Mutating a minibinder against an MD-2-related lipid-recognition protein

The target is an MD-2-related lipid-recognition domain-containing protein from Monotremata.

Target sequence: MRISLAVLVTSALLGPCHSLDWPIHTACKEDGLEVLYQSCDPFQDFGLSIDHCSKQLGSYLNVRFAIILRRDIQELFIDINFFSKGASILSYSLPVCELDFPQFTFCGRRKGEQIYFNGPINIPSIPVIQGEYHVSVTLFNGQQNSIACANFTVISL

Starting binder sequence: GLALIAYIILEELKQEIRKRQRETSELIEELRRKYGDGPKAQEYIKKLQKNMKRREERMKKYDAQQEALANN

Structure prediction before any mutation:
Amino acid sequence: MRISLAVLVTSALLGPCHSLDWPIHTACKEDGLEVLYQSCDPFQDFGLSIDHCSKQLGSYLNVRFAIILRRDIQELFIDINFFSKGASILSYSLPVCELDFPQFTFCGRRKGEQIYFNGPINIPSIPVIQGEYHVSVTLFNGQQNSIACANFTVISL
Amino acid sequence: GLALIAYIILEELKQEIRKRQRETSELIEELRRKYGDGPKAQEYIKKLQKNMKRREERMKKYDAQQEALANN
């Protein structure tokens, strides 16, 4: 085996000695609500910020979102999986980009492009009940290639 | 609780599918009127029809999930 010392040293410098995961980020912390996320994509971290989050979430949130595309996204789907006590309690899939509904300006962008999105997303207007929630989110294209992966922790006081 | 939130989310997703099915049907009619039996238009219409079928399958999944939630 001819693994160079540079490869071994680089591997040690890229992660903590007891963790190889991406950092946990705060997407928002306001008015008794805190949203944390961690990339589960093995190839990249990504940026996410939510403007003005609170326990009484409105129908639209303004998000700032940045990733690099490793695949084309003429079609884009999102899988959402809700967890309670380590068990999946609800999962569903919805389109973000469809051929006949490219609802975001980034729909149709190609491999190698950077996405920087700042704008509203529509979410259900429901109160966030007190507790700690875990949500897994995966984005994938029409060929089932992974585009992004994130684990969220939502803490509602 | 969570079951009610999940049910509401699924109902909103179903309503969006109904809206998109109507809009895509209208687009297909417009394409046929504007371009007739042209091969490029027919190819695009087939892709739209495939998406409508995929949205129908998603609707069925949402219905089943709502039924499971209602049955506690």

All structures and outcomes here are computed, with each verdict resting on a prediction model's score for the interface and not on an experiment.

How does the binder mutant I5->E/E26->K compare with the starting design?

Prediction: It is superior by the score and becomes the working design. In the binder's first helix, I5 lies against target I126, whereas E5 lies against target P127, and binder I9 now reaches I126. Position 26 has no lasting target contact in either form, so E5 is the likelier contributor, although the mutations are not tested separately.

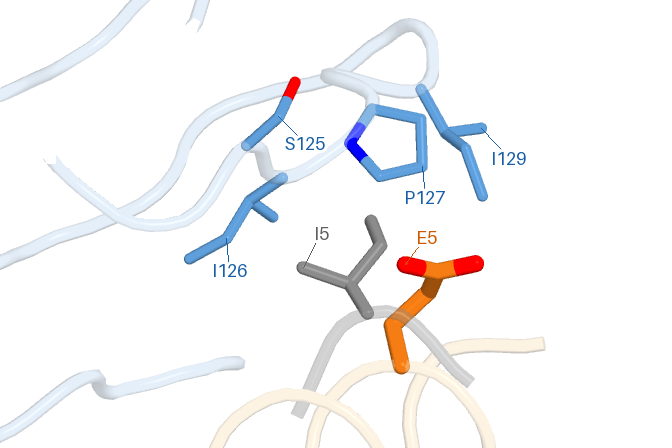
I5->E near target I126 and P127, with the old side chain gray, the new one orange and target residues blue. Each close-up shows one of several predicted models, with close polar atoms joined by dashes; the text goes by what most predictions agree on, which may be fewer bonds.

What does E23->R/Y44->L do to the working design?

Prediction: The pair is predicted to be damaging and is dropped. Binder position 23 touches target F101 as either glutamate or arginine. In the second helix, Y44 rests against target L99, a contact the shorter leucine loses. That loss or the charge reversal could be responsible.

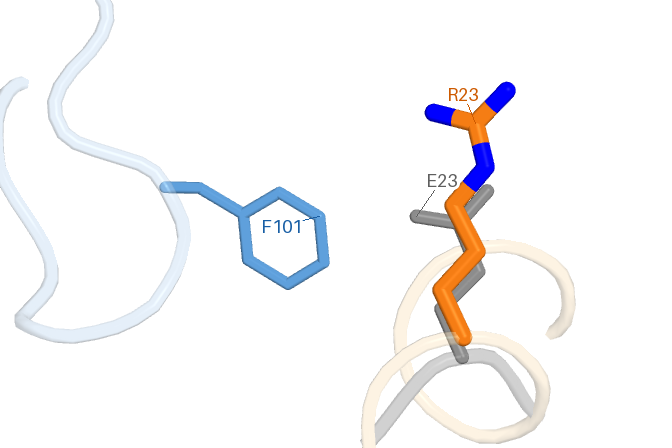
E23->R beside target F101.

What follows from enlarging a first-helix side chain with A6->I?

Prediction: This mutation is predicted to be advantageous and joins the working design. Alanine touches only target L90, while isoleucine reaches both I89 and L90. The larger, branched side chain probably covers this hydrophobic stretch of strand more fully.

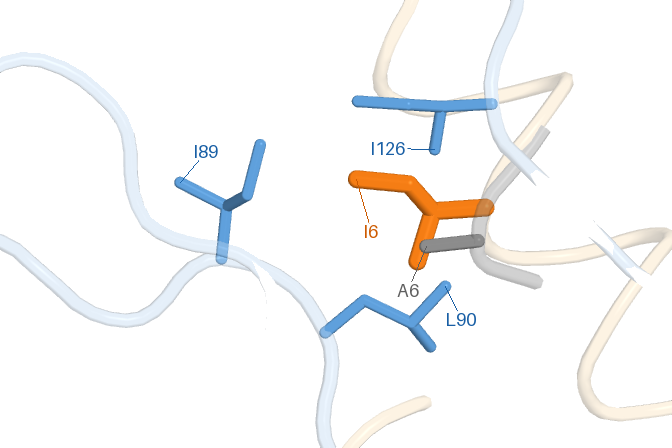
A6->I with target I89, L90 and I126.

How does L10->W/R54->K fare?

Prediction: It is far inferior by the score and is discarded. Tryptophan keeps leucine's contact with target L90. Lysine keeps the salt bridge to target E75 but loses arginine's packing against F77. Binder I6 also loses target I89, and binder Y62 loses target Y92. The bulky indole may disturb its neighbors, but its effect cannot be separated from the lysine's.

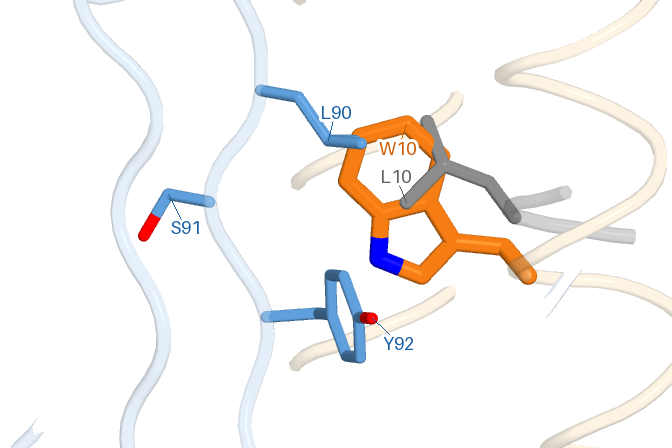
L10->W beside target L90, S91 and Y92.

Does reversing a charge with E16->K matter?

Prediction: The mutation is predicted to be tolerated, with essentially no change, and the working design keeps E16. This first-helix glutamate has no stable partner on the target, and lysine only grazes target N122. The position seems too peripheral for its charge to count for much.

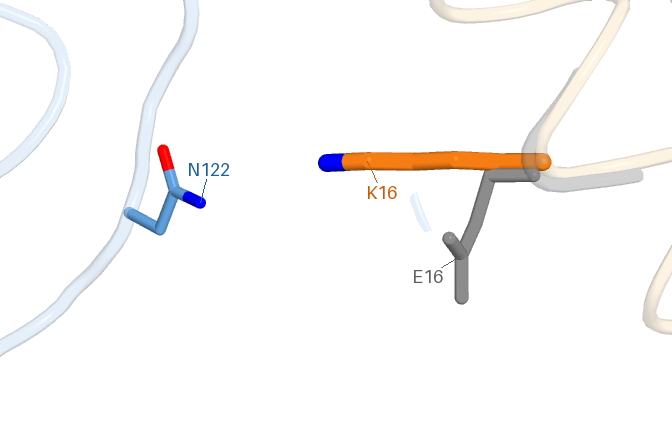
E16->K near target N122.

What is the effect of R20->T/N51->S, one mutation in each helix?

Prediction: The mutant is predicted to be severely damaging and is not kept. Threonine still touches target F101 but loses arginine's salt bridge to target E98. Serine gives up asparagine's hydrogen bond to target E75 and merely brushes E75 and D100. Removing a positive charge from beside this acidic loop is a plausible cause, though R20 is not tested alone.

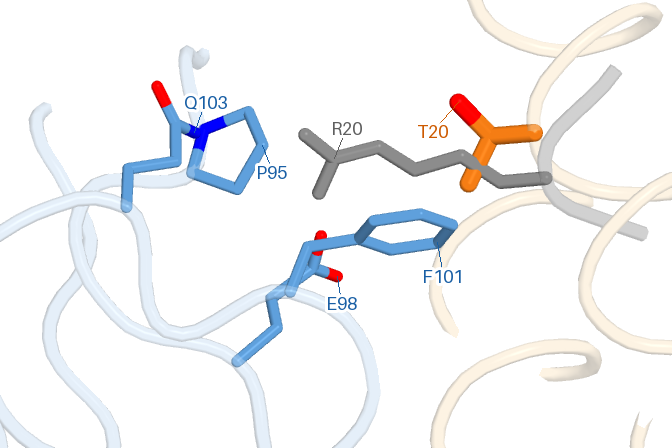
R20->T with target P95, E98, F101 and Q103.

Where does the second-helix mutant R55->N/Y62->F stand?

Prediction: By the score it is far inferior, so the working design stays. Binder R55 forms salt bridges with target E98 and D100 and leans on F101, none of which asparagine maintains. Phenylalanine still meets target Y92 but, lacking tyrosine's hydroxyl, loses the hydrogen bond to the target S93 backbone. This pair alone cannot show which loss matters.

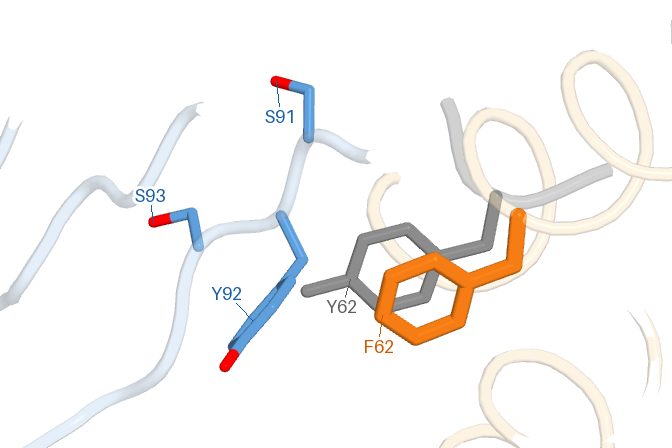
Y62->F beside target S91, Y92 and S93.

What happens with E23->K/Q65->N?

Prediction: This mutant is inferior by the score and is set aside. Lysine preserves the contact with target F101. In the second helix, asparagine preserves glutamine's hydrogen bond to the target S91 backbone, but its packing moves from S91 to L90, and binder I9 and L10 lose hold of L90. Either this rearrangement or the charge reversal may explain the decline.

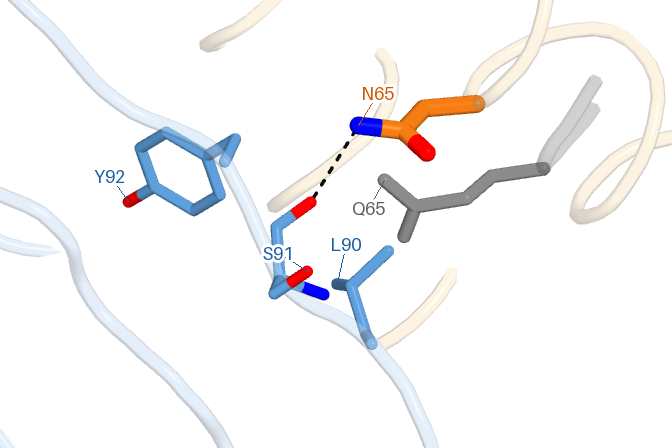
Q65->N with target L90, S91 and Y92.

How does the design respond to the hydrophobic pair E5->I/Q65->L?

Prediction: The pair is predicted to be strongly damaging and is rejected. Binder position 5 moves from target P127 back to I126. Leucine lies against target L90 and Y92 but cannot make glutamine's hydrogen bond to the S91 backbone. The binder shifts on the target, and its I9 loses target L90 and I126, suggesting that the new hydrophobic contacts displace useful ones.

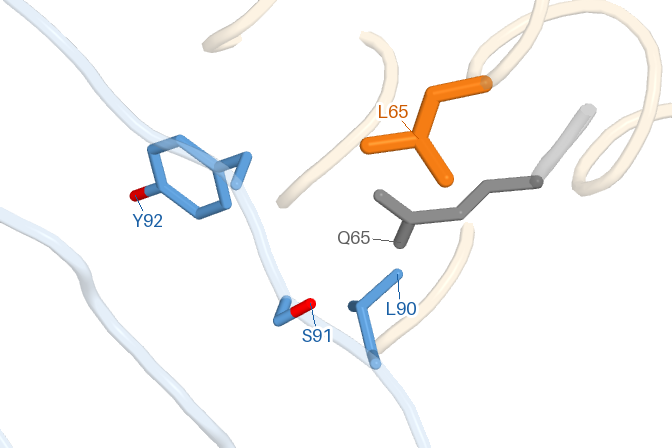
Q65->L with target L90, S91 and Y92.

What does T24->K do in the first helix?

Prediction: It is far inferior by the score, and T24 stays. Threonine hydrogen-bonds to target D100. Lysine might seem a natural partner for aspartate, but the mutant cannot be placed reliably on the target, so its contacts are unknown. Perhaps the site needs a short polar side chain.

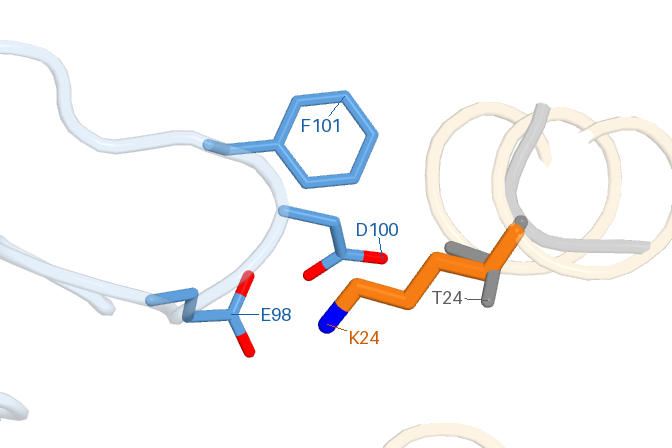
T24->K, overlaid on the earlier design's pose, near target E98, D100 and F101.

What if I6->K introduces a charge near the start of that helix?

Prediction: The mutation is predicted to be highly damaging and is not adopted. Lysine still lies along target I89 and L90 and even adds a hydrogen bond to the I89 backbone, but binder I9 and L10 lose L90. A charged group probably suits this hydrophobic patch poorly, despite the extra bond.

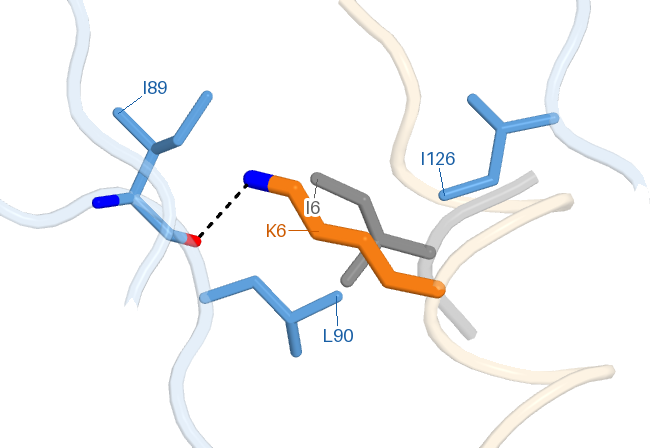
I6->K with target I89, L90 and I126.

How does the aromatic mutation E5->Y compare?

Prediction: It is inferior by the score, so E5 remains. Tyrosine leaves target P127 for P124 and I126, while binder I9 loses target L90 and I126, and binder I6 loses target I89. Like isoleucine here, tyrosine may compete with I9 for the same surface.

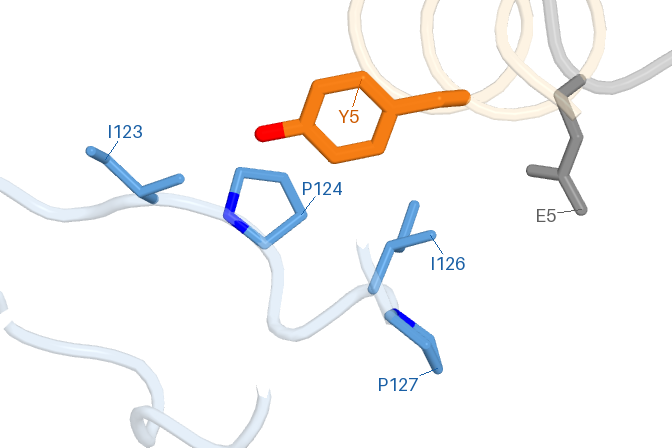
E5->Y beside target P124, I126 and P127.

What comes of replacing two second-helix arginines in R55->Q/R58->E?

Prediction: The mutant is predicted to be tolerated, about level with the working design, and is not carried forward. Glutamine loses the salt bridges to target E98 and D100 and the contact with F101, while position 58 only skims the target either way. Binder R20 gains a salt bridge to D100, which may compensate. R55 is thus replaceable in this setting, which casts some suspicion on Y62->F in the earlier pair.

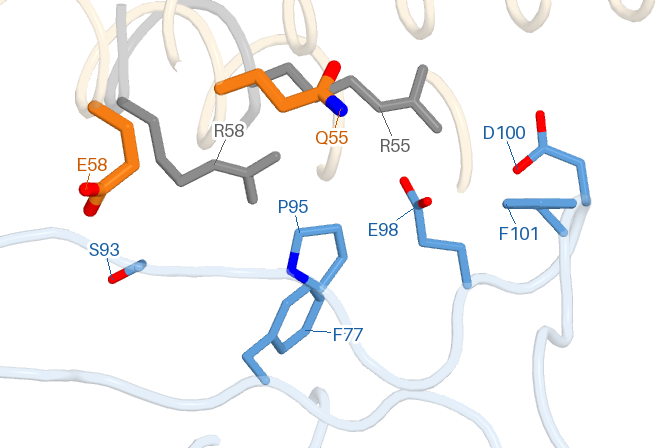
R55->Q/R58->E with target S93, E98, D100 and F101.

What is the result of L10->H/Y62->F?

Prediction: The combination is predicted to be damaging and is dropped. Histidine leaves target L90 to pack and hydrogen-bond with target Y92. Phenylalanine touches target Y92 and L94 but again lacks the bond to the S93 backbone. Reduced coverage of L90 and the missing hydroxyl could both contribute.

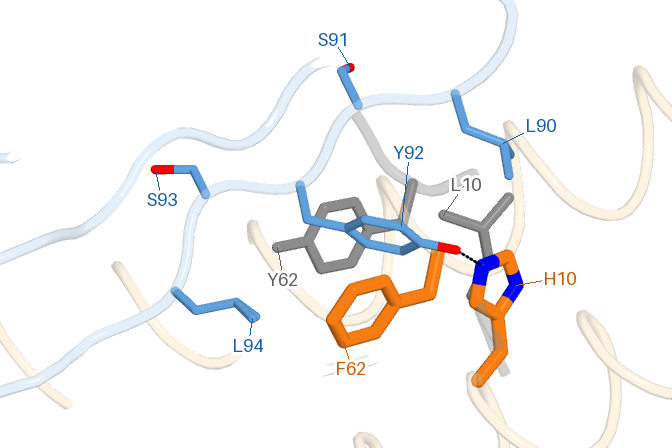
L10->H/Y62->F along the target strand from L90 to L94.

And how does L10->Y/N51->S fare?

Prediction: It is superior by the score, and both mutations enter the working design. Tyrosine retains the contact with target L90 and adds a hydrogen bond to the target S91 backbone, while binder Q65 loses its own bond there. Position 51 switches its hydrogen bond from target E75 to E98. Either new bond may help, and neither mutation can be credited alone.

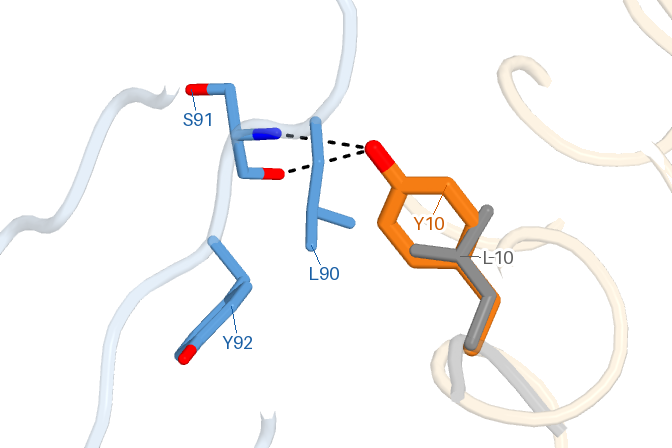
L10->Y beside target L90, S91 and Y92.

What does E5->D/Y62->K do to this working design?

Prediction: The mutant is far inferior by the score and is discarded. Aspartate keeps the negative charge and the contact with target P127. Lysine hardly reaches target Y92 and S93, giving up both tyrosine's ring packing and its backbone hydrogen bond. That makes position 62 the likelier cause.

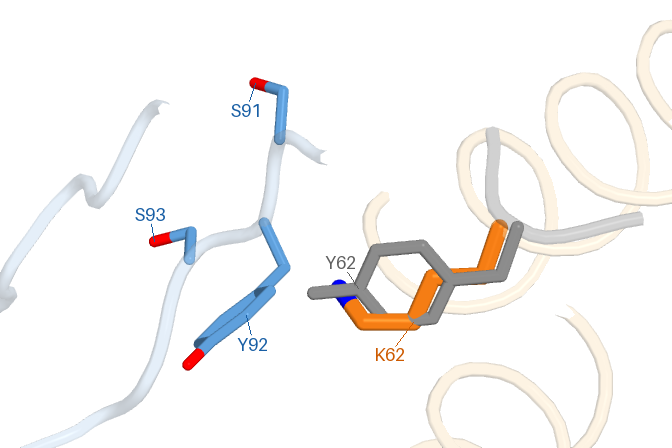
Y62->K near target S91, Y92 and S93.

How does Y10->S/E23->I turn out?

Prediction: It is predicted to be damaging and is not kept. Isoleucine maintains the contact with target F101. Serine loses tyrosine's packing against target L90 and its bond to the S91 backbone, only grazing Y92. It is probably too short to span the gap, though the mutation at 23 may share the blame.

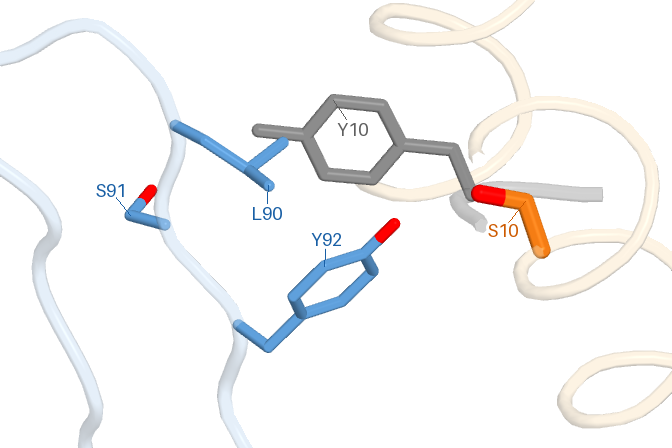
Y10->S beside target L90, S91 and Y92.

The best design overall carries I5->E/A6->I/L10->Y/E26->K/N51->S. It is far superior to the start by the score, and its interface is predicted with confidence.

Final binder sequence: GLALEIYIIYEELKQEIRKRQRETSKLIEELRRKYGDGPKAQEYIKKLQKSMKRREERMKKYDAQQEALANN

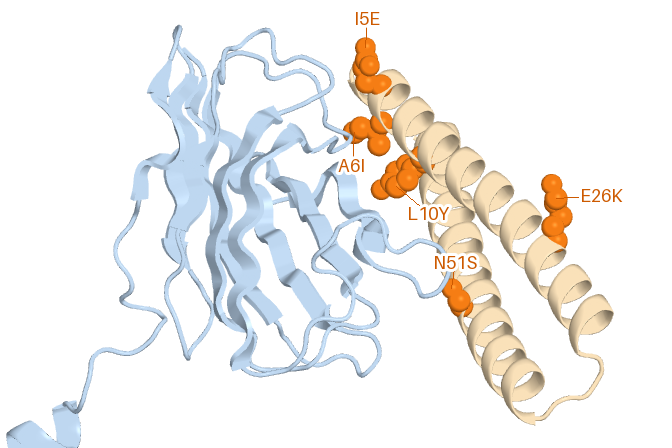
The final complex, with the target pale blue, the binder pale orange and side chains that differ from the start as orange spheres.

Along the target's I89 to S93 strand and nearby I126, the predictions favor hydrophobic packing from binder I6, I9 and L13, with the clearest evidence for isoleucine at 6. They also favor tyrosines at binder positions 10 and 62, which combine ring packing with hydrogen bonds to the strand's backbone, although that evidence comes from paired mutations. At binder position 5, glutamate beside target P127 is preferred to a large hydrophobic residue.

Around the target's acidic E75, E98 and D100, the favored binder offers salt bridges from R20 and R54 and hydrogen bonds from the short side chains of T24 and S51. Its R55 also bridges there but appears replaceable in some settings. The predictions argue against lysine at 6 or 24 and, less certainly, against shortening R20, replacing E23 or removing the Y62 hydroxyl.